The target is an SprT-like domain-containing protein from a marine sediment metagenome.

Target sequence: MNRAANTRDLEVFKREFTKYQELFGLTGITVHFKFESVDGAYACLNLKYRDMVAEVILNSDPVNWSTRRGGIRGAARHEAIHLLLMRLEGEAMYRHATENSIYEAVEETVHRLENVIP

Starting minibinder: SLPPINIDFDKLSEYELDAYLALLVVIIIAAARTKDPEIKRELERLRREMLNSPKLQEARKKPPVPFSVKEMMEKNPDFRRTFDLVDRALEN

Co-folded model of the target and the binder:
């Protein structure tokens, strides 16, 4: 059965996304959360790489959350993984512009990996 | 037990190889984070296979080829399965 997420779900979504953003070393990206209609998805992500700004939208329409693996938290994690991959995609696109931006992205990722490896 | 994800790197385009190089970073992070021993084992196996692939290692030496994450998720079943495995790893 379809249901709409509520504002409590939005707070869970924000917290979980931010947890993974930090884990992935992506805190240099400014994130704006929105709670709006998203056609055909539980959530979506729009990265404006040149500005280092992302828009992350939790769908406010009724959708079948009971079939979404991991529910609200799973949706947040899913979008955070997309952010990491899109950041790496963008670094490949701009690699020749500056070696320092590639180096900084790699070092940020390395530092986060060091914090989660036992 | 998890069915293995078997990727034929010799059949991948340069575009696809670059996408897999980016995914390797996420695999390393997820393998380090997961508490599920079966998922951890498969991610570590994938990491080793990718690091030992001559095709992927040669791709790292070439100029980067931009790729679309969305397109790879839609059109490459092994990429999508691997992403889903990473997602499962980080769920726990």
């Amino acid at each position: 059965m379809n249901r709409a997420a509520n504002t409590r779900d939005l707070e869970v979504f924000k917290r979980e996304f931010t947890k993974y953003q930090e884990l992935f070393g992506l805190t240099g990206i400014t994130v704006h959360f929105k709670f709006e209609s998203v056609d055909g998805a539980y959530a979506c992500l729009n990265l404006k790489y040149r500005d280092m700004v992302a828009e992350v939208i939790l769908n406010s329409d009724p959708v079948n959350w009971s079939t979404r693996r991991g529910g609200i938290r799973g949706a947040a994690r899913h979008e955070a993984i997309h952010l990491l991959l899109m950041r790496l995609e963008g670094e490949a696109m701009y690699r020749h512009a500056t070696e320092n931006s590639i180096y900084e992205a790699v070092e940020e990722t390395v530092h986060r990996l060091e914090n989660v490896i036992p | 037990s998890l069915p293995p994800i078997n990727i034929d790197f010799d059949k991948l385009s340069e575009y696809e190889l670059d996408a897999y190089l980016a995914l390797l970073v996420v695999i390393i992070i997820a393998a380090a984070r997961t508490k599920d021993p079966e998922i951890k084992r498969e991610l570590e196996r994938l990491r080793r296979e990718m690091l030992n692939s001559p095709k992927l290692q040669e791709a790292r030496k070439k100029p980067p080829v931009p790729f679309s994450v969305k397109e790879m998720m839609e059109k490459n079943p092994d990429f999508r399965r691997t992403f889903d495995l990473v997602d499962r790893a980080l769920e726990n």

All structures and binding effects here are model predictions, and experiments might show something different.

The first design makes the binder swap P64Q, which is predicted to be neutral. The loop proline rests against the target's A92 and R95, while glutamine keeps only A92, suggesting that this contact with R95 is dispensable. The starting design remains the baseline, the best so far, on which each new design is built.

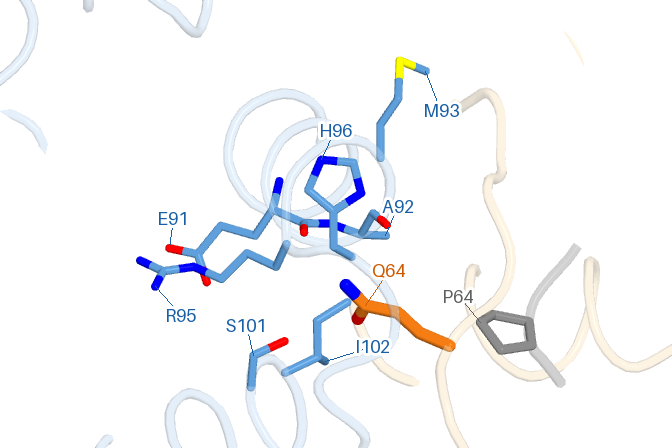
P64Q near target E91, A92, M93, R95, H96, S101 and I102, with the old side chain gray, the new one orange and target residues blue. In every panel, a dashed line is a polar contact in that particular model; the text goes by what most predictions agree on, which may be fewer bonds.

E91R, in binder helix 5, is a large predicted loss. The glutamate lies against target R69 and R77 and forms a salt bridge with R69. The variant cannot be placed reliably, but a positive charge would plausibly repel both arginines.

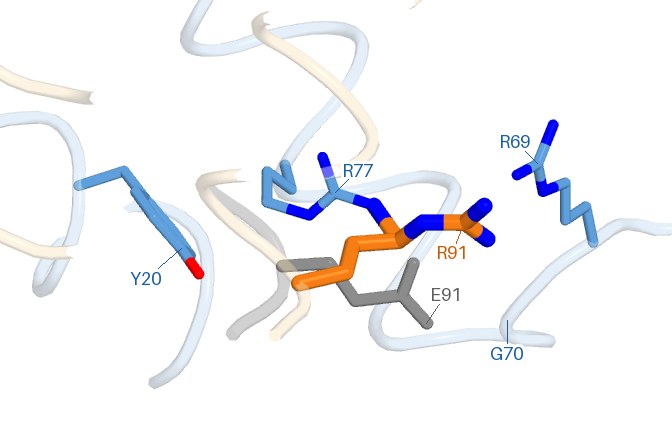
E91R beside target Y20, R69, G70 and R77.

A22R/E91I is expected to hurt. In the baseline, A22 of helix 1 meets target L88, and binder E91 pairs with target R69. The swaps put a bulky charge at a nonpolar contact and remove a salt-bridging acid. Either could be responsible, and the modelled placement is too uncertain to help.

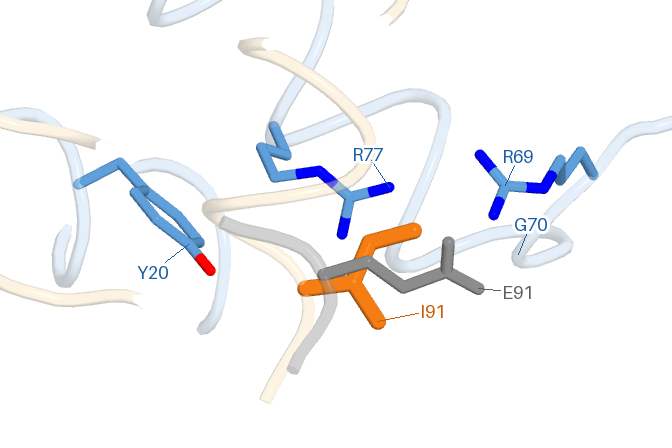
E91I laid onto the earlier design's pose, with target Y20, R69, G70 and R77.

S53D, in a binder loop, is far superior by the score and becomes the baseline. Neither side chain holds a lasting contact with the target, but the binder shifts. Its D18 gains packing and a hydrogen bond with target Y94 and a salt bridge with R95, while its P66 leaves target M93. The benefit therefore seems indirect, perhaps arising through D18.

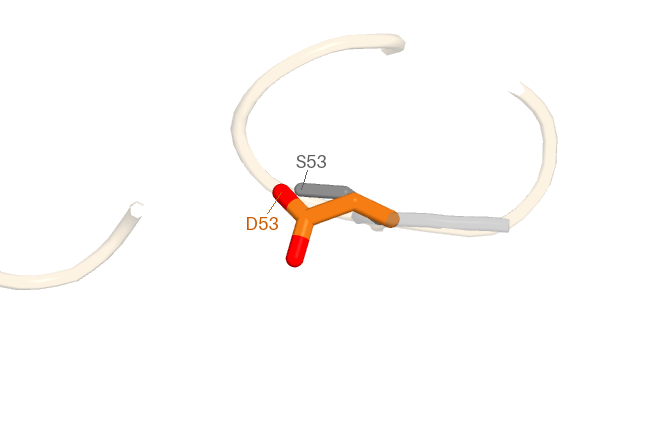
S53D, with the earlier binder laid onto the variant's pose and no target residue near enough to draw.

With K61R, in helix 3, the design is less likely to bind, by the model. Neither residue steadily engages the target. Elsewhere, binder I29 gains contact with target F24, but D18 loses its hydrogen bond to target Y94, which may be what this conservative swap costs.

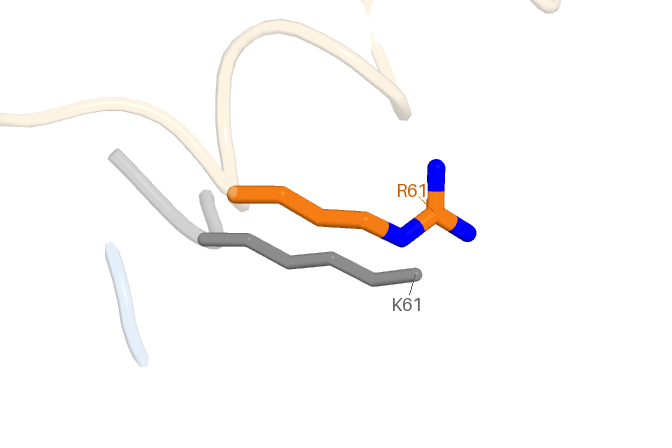
K61R, with no target residue close enough to show.

K70D, in helix 4, is a predicted gain and is carried forward. Lysine has no stable partner on the target, whereas aspartate just reaches H82. A short, negative side chain may suit this histidine, which can donate a hydrogen bond or carry a positive charge.

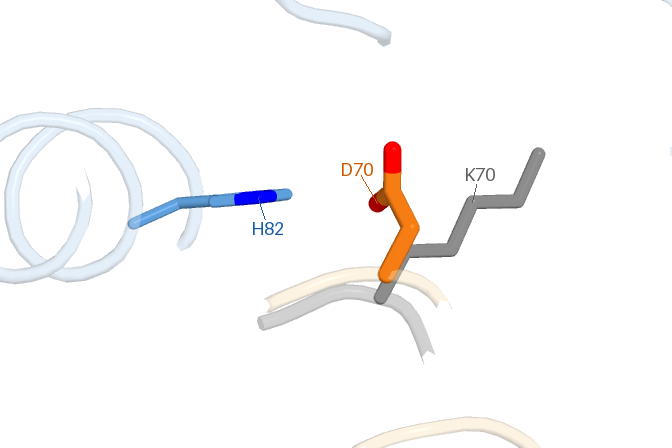
K70D next to target H82.

V25L, in helix 1, is predicted to be deleterious. Both residues sit against target L88, so the contacts do not explain the result. The longer leucine may simply fit less well.

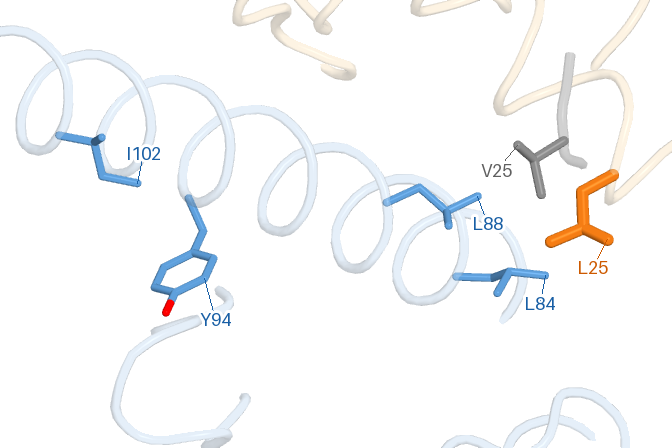
V25L among target L84, L88, Y94 and I102.

The loop swap P63G leaves the score about level and is not kept. Proline and glycine both only graze target R95, and the rigid ring appears unnecessary here.

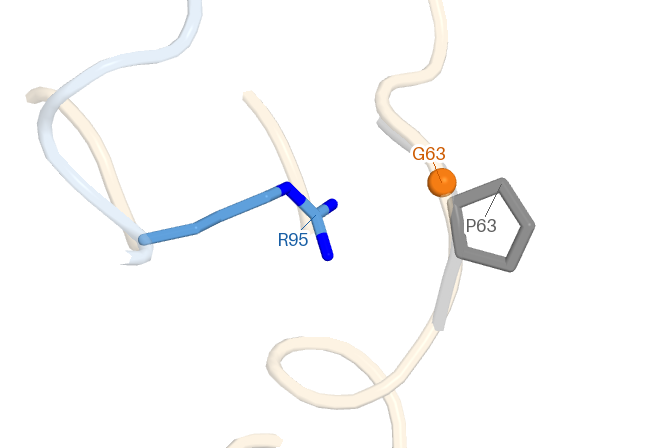
P63G beside target R95.

A22I is expected to hurt badly. In the current baseline, this helix 1 alanine contacts target Y94. Isoleucine adds L85, L88 and E89, while binder P64 loses target A92. More contacts need not mean a better fit: the branched side chain probably crowds a space suited to a methyl group.

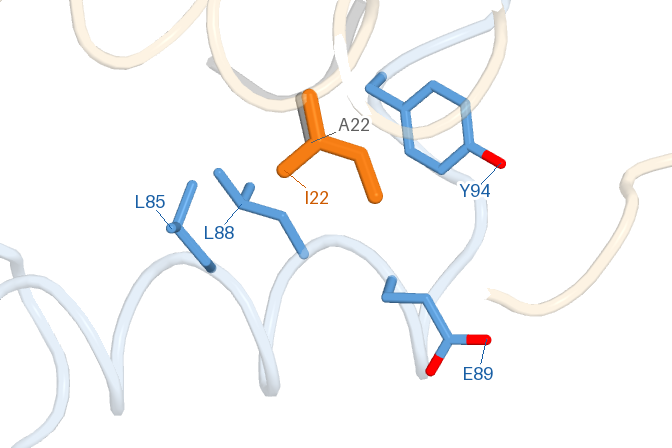
A22I among target L85, L88, E89 and Y94.

P63E is predicted to be neutral, so the baseline stands. Glutamate could in principle pair with target R95, but it only brushes that residue, as proline does, and no salt bridge appears.

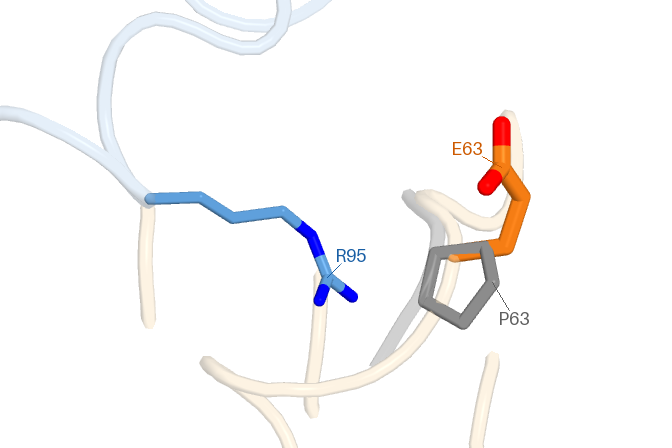
P63E beside target R95.

F67Y/N92Q, a pair of loop swaps, is inferior by the score. Binder F67 lies against target E89 and Y94. Tyrosine trades Y94 for A92 and adds a hydrogen bond to the backbone of E89. At the binder's end, glutamine loses the faint contact that N92 makes with target K19 and Y20. The binder also moves, bringing its V69 against target M86 and E89, with a backbone hydrogen bond to the latter. These additions do not explain the loss, and neither swap can be singled out.

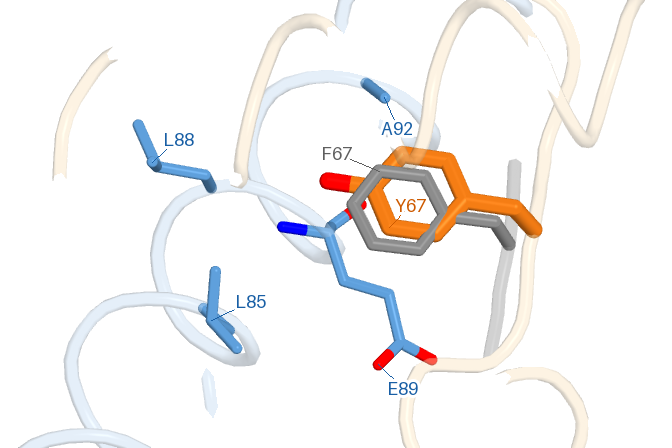
F67Y with target L85, L88, E89 and A92, the earlier binder laid onto the variant's pose.

D70S, back in helix 4, is a predicted loss. Serine skims target H82 just as aspartate does, so the missing negative charge is a likelier cause than any lost contact.

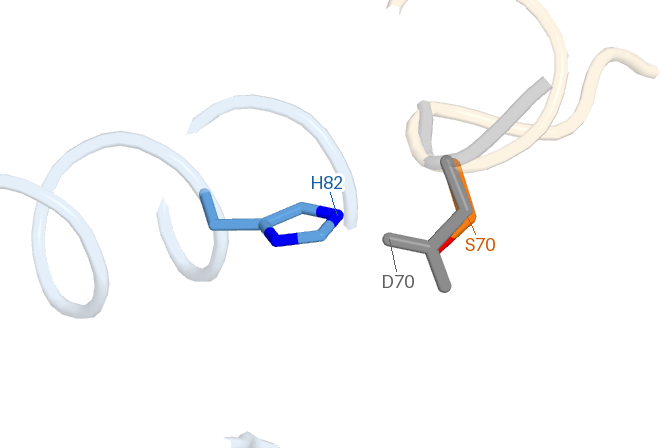
D70S next to target H82.

D70N is predicted to be deleterious too. Asparagine keeps the light contact with target H82 and nearly matches aspartate in shape, which strengthens the inference that charge matters.

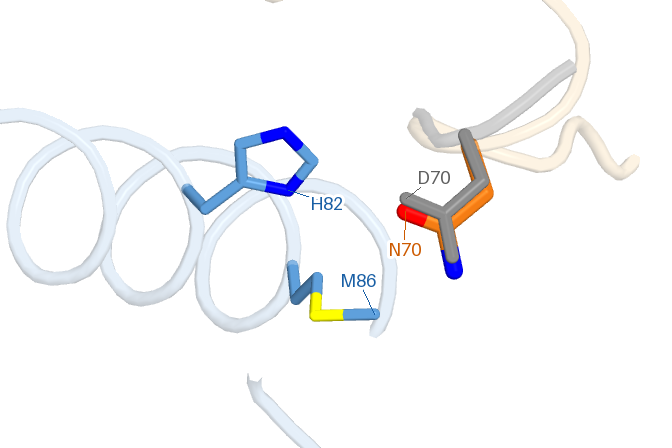
D70N near target H82 and M86.

D70T makes the design much less likely to bind, by the model. The marginal contact with target H82 persists. Threonine also lacks the charge, and its branching near the backbone suits helices poorly, which may explain the larger penalty. D70 stays.

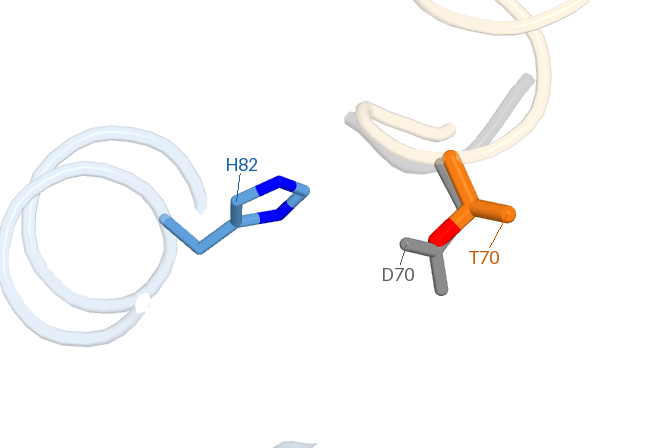
D70T next to target H82.

L23M/I28K, both in helix 1, is predicted to be beneficial and becomes the baseline. Flexible methionine keeps leucine's contact with target L85, while lysine gives up isoleucine's packing against I102 and Y103. The binder settles differently: its P63 meets target E99, P66 meets H96 and F67 meets A92, although its D87 stops packing against target R77. The closer fit of the loop may explain the gain, but neither swap is tested alone.

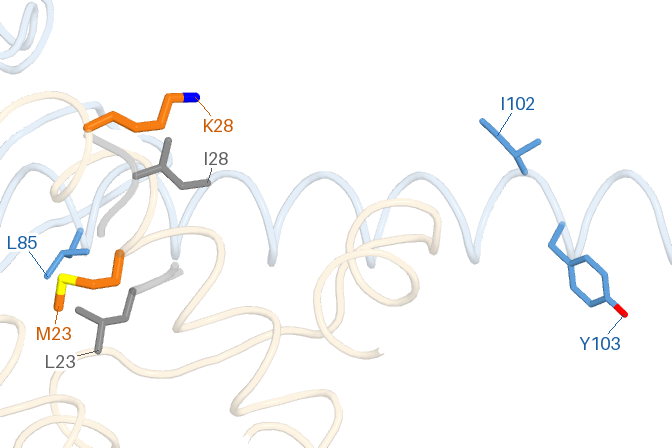
L23M/I28K with target L85, I102 and Y103.

V25N/M73L is expected to make little difference and is not adopted. Polar asparagine loosens the helix 1 contact with target L88. In helix 4, position 73 exchanges a glancing contact with target H78 for one with H82, and binder V69 loses H82. The swaps may each be harmless, or their effects may cancel.

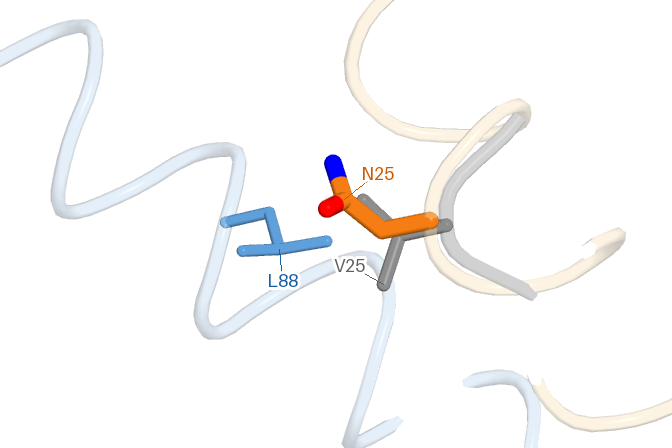
V25N beside target L88.

I27V, in helix 1, is about equal to the baseline by the score and is left out. Neither side chain makes a sustained target contact, so removing one carbon presumably changes little at the interface.

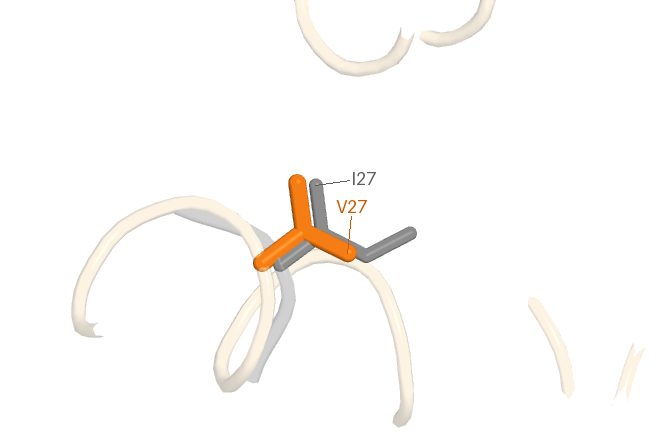
I27V, with no target residue near enough to draw.

The best design overall is L23M/I28K/S53D/K70D. It is far superior to the start by the score, and its interface is modelled with confidence.

Final sequence: SLPPINIDFDKLSEYELDAYLAMLVVIKIAAARTKDPEIKRELERLRREMLNDPKLQEARKKPPVPFSVDEMMEKNPDFRRTFDLVDRALEN

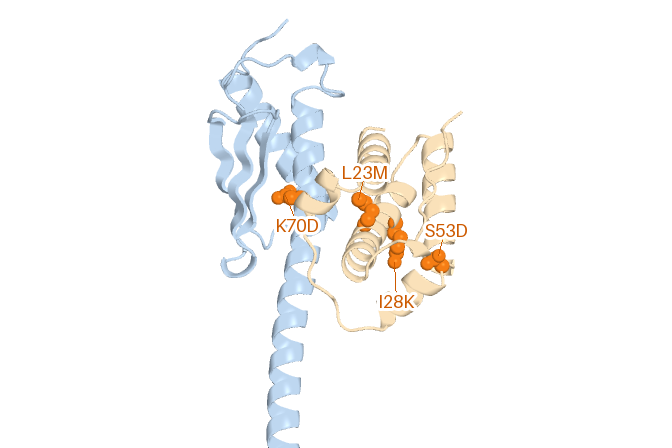
The whole final complex, with the target pale blue, the binder pale orange and the side chains that differ from the start as orange spheres.

Against this target, the predictions favor a nonpolar core with acids alongside. In binder helix 1, A22, M23, V25 and V26 cover target L84, L85 and L88, and I29 meets F24. Binder V69, F83, V86 and L90 extend that surface over target H78, I81, H82 and M86. Fit appears to matter more than bulk, with alanine preferred to isoleucine at 22 and valine to leucine at 25. The binder loop from P63 to F67 lies along the target between E89 and E99, and tolerates the swaps tried at 63 and 64 in earlier baselines.

Among the acids, binder D84, D87 and E91 form salt bridges with target R69, the latter two also with R77, and D70 hydrogen bonds to target H82 in the final model. Aspartate is also favored at binder position 53, despite having no steady contact. The predictions argue against reversing the charge at 91, removing it at 70 or enlarging the nonpolar side chains at 22 and 25, and they also disfavor K61R and the pair F67Y/N92Q.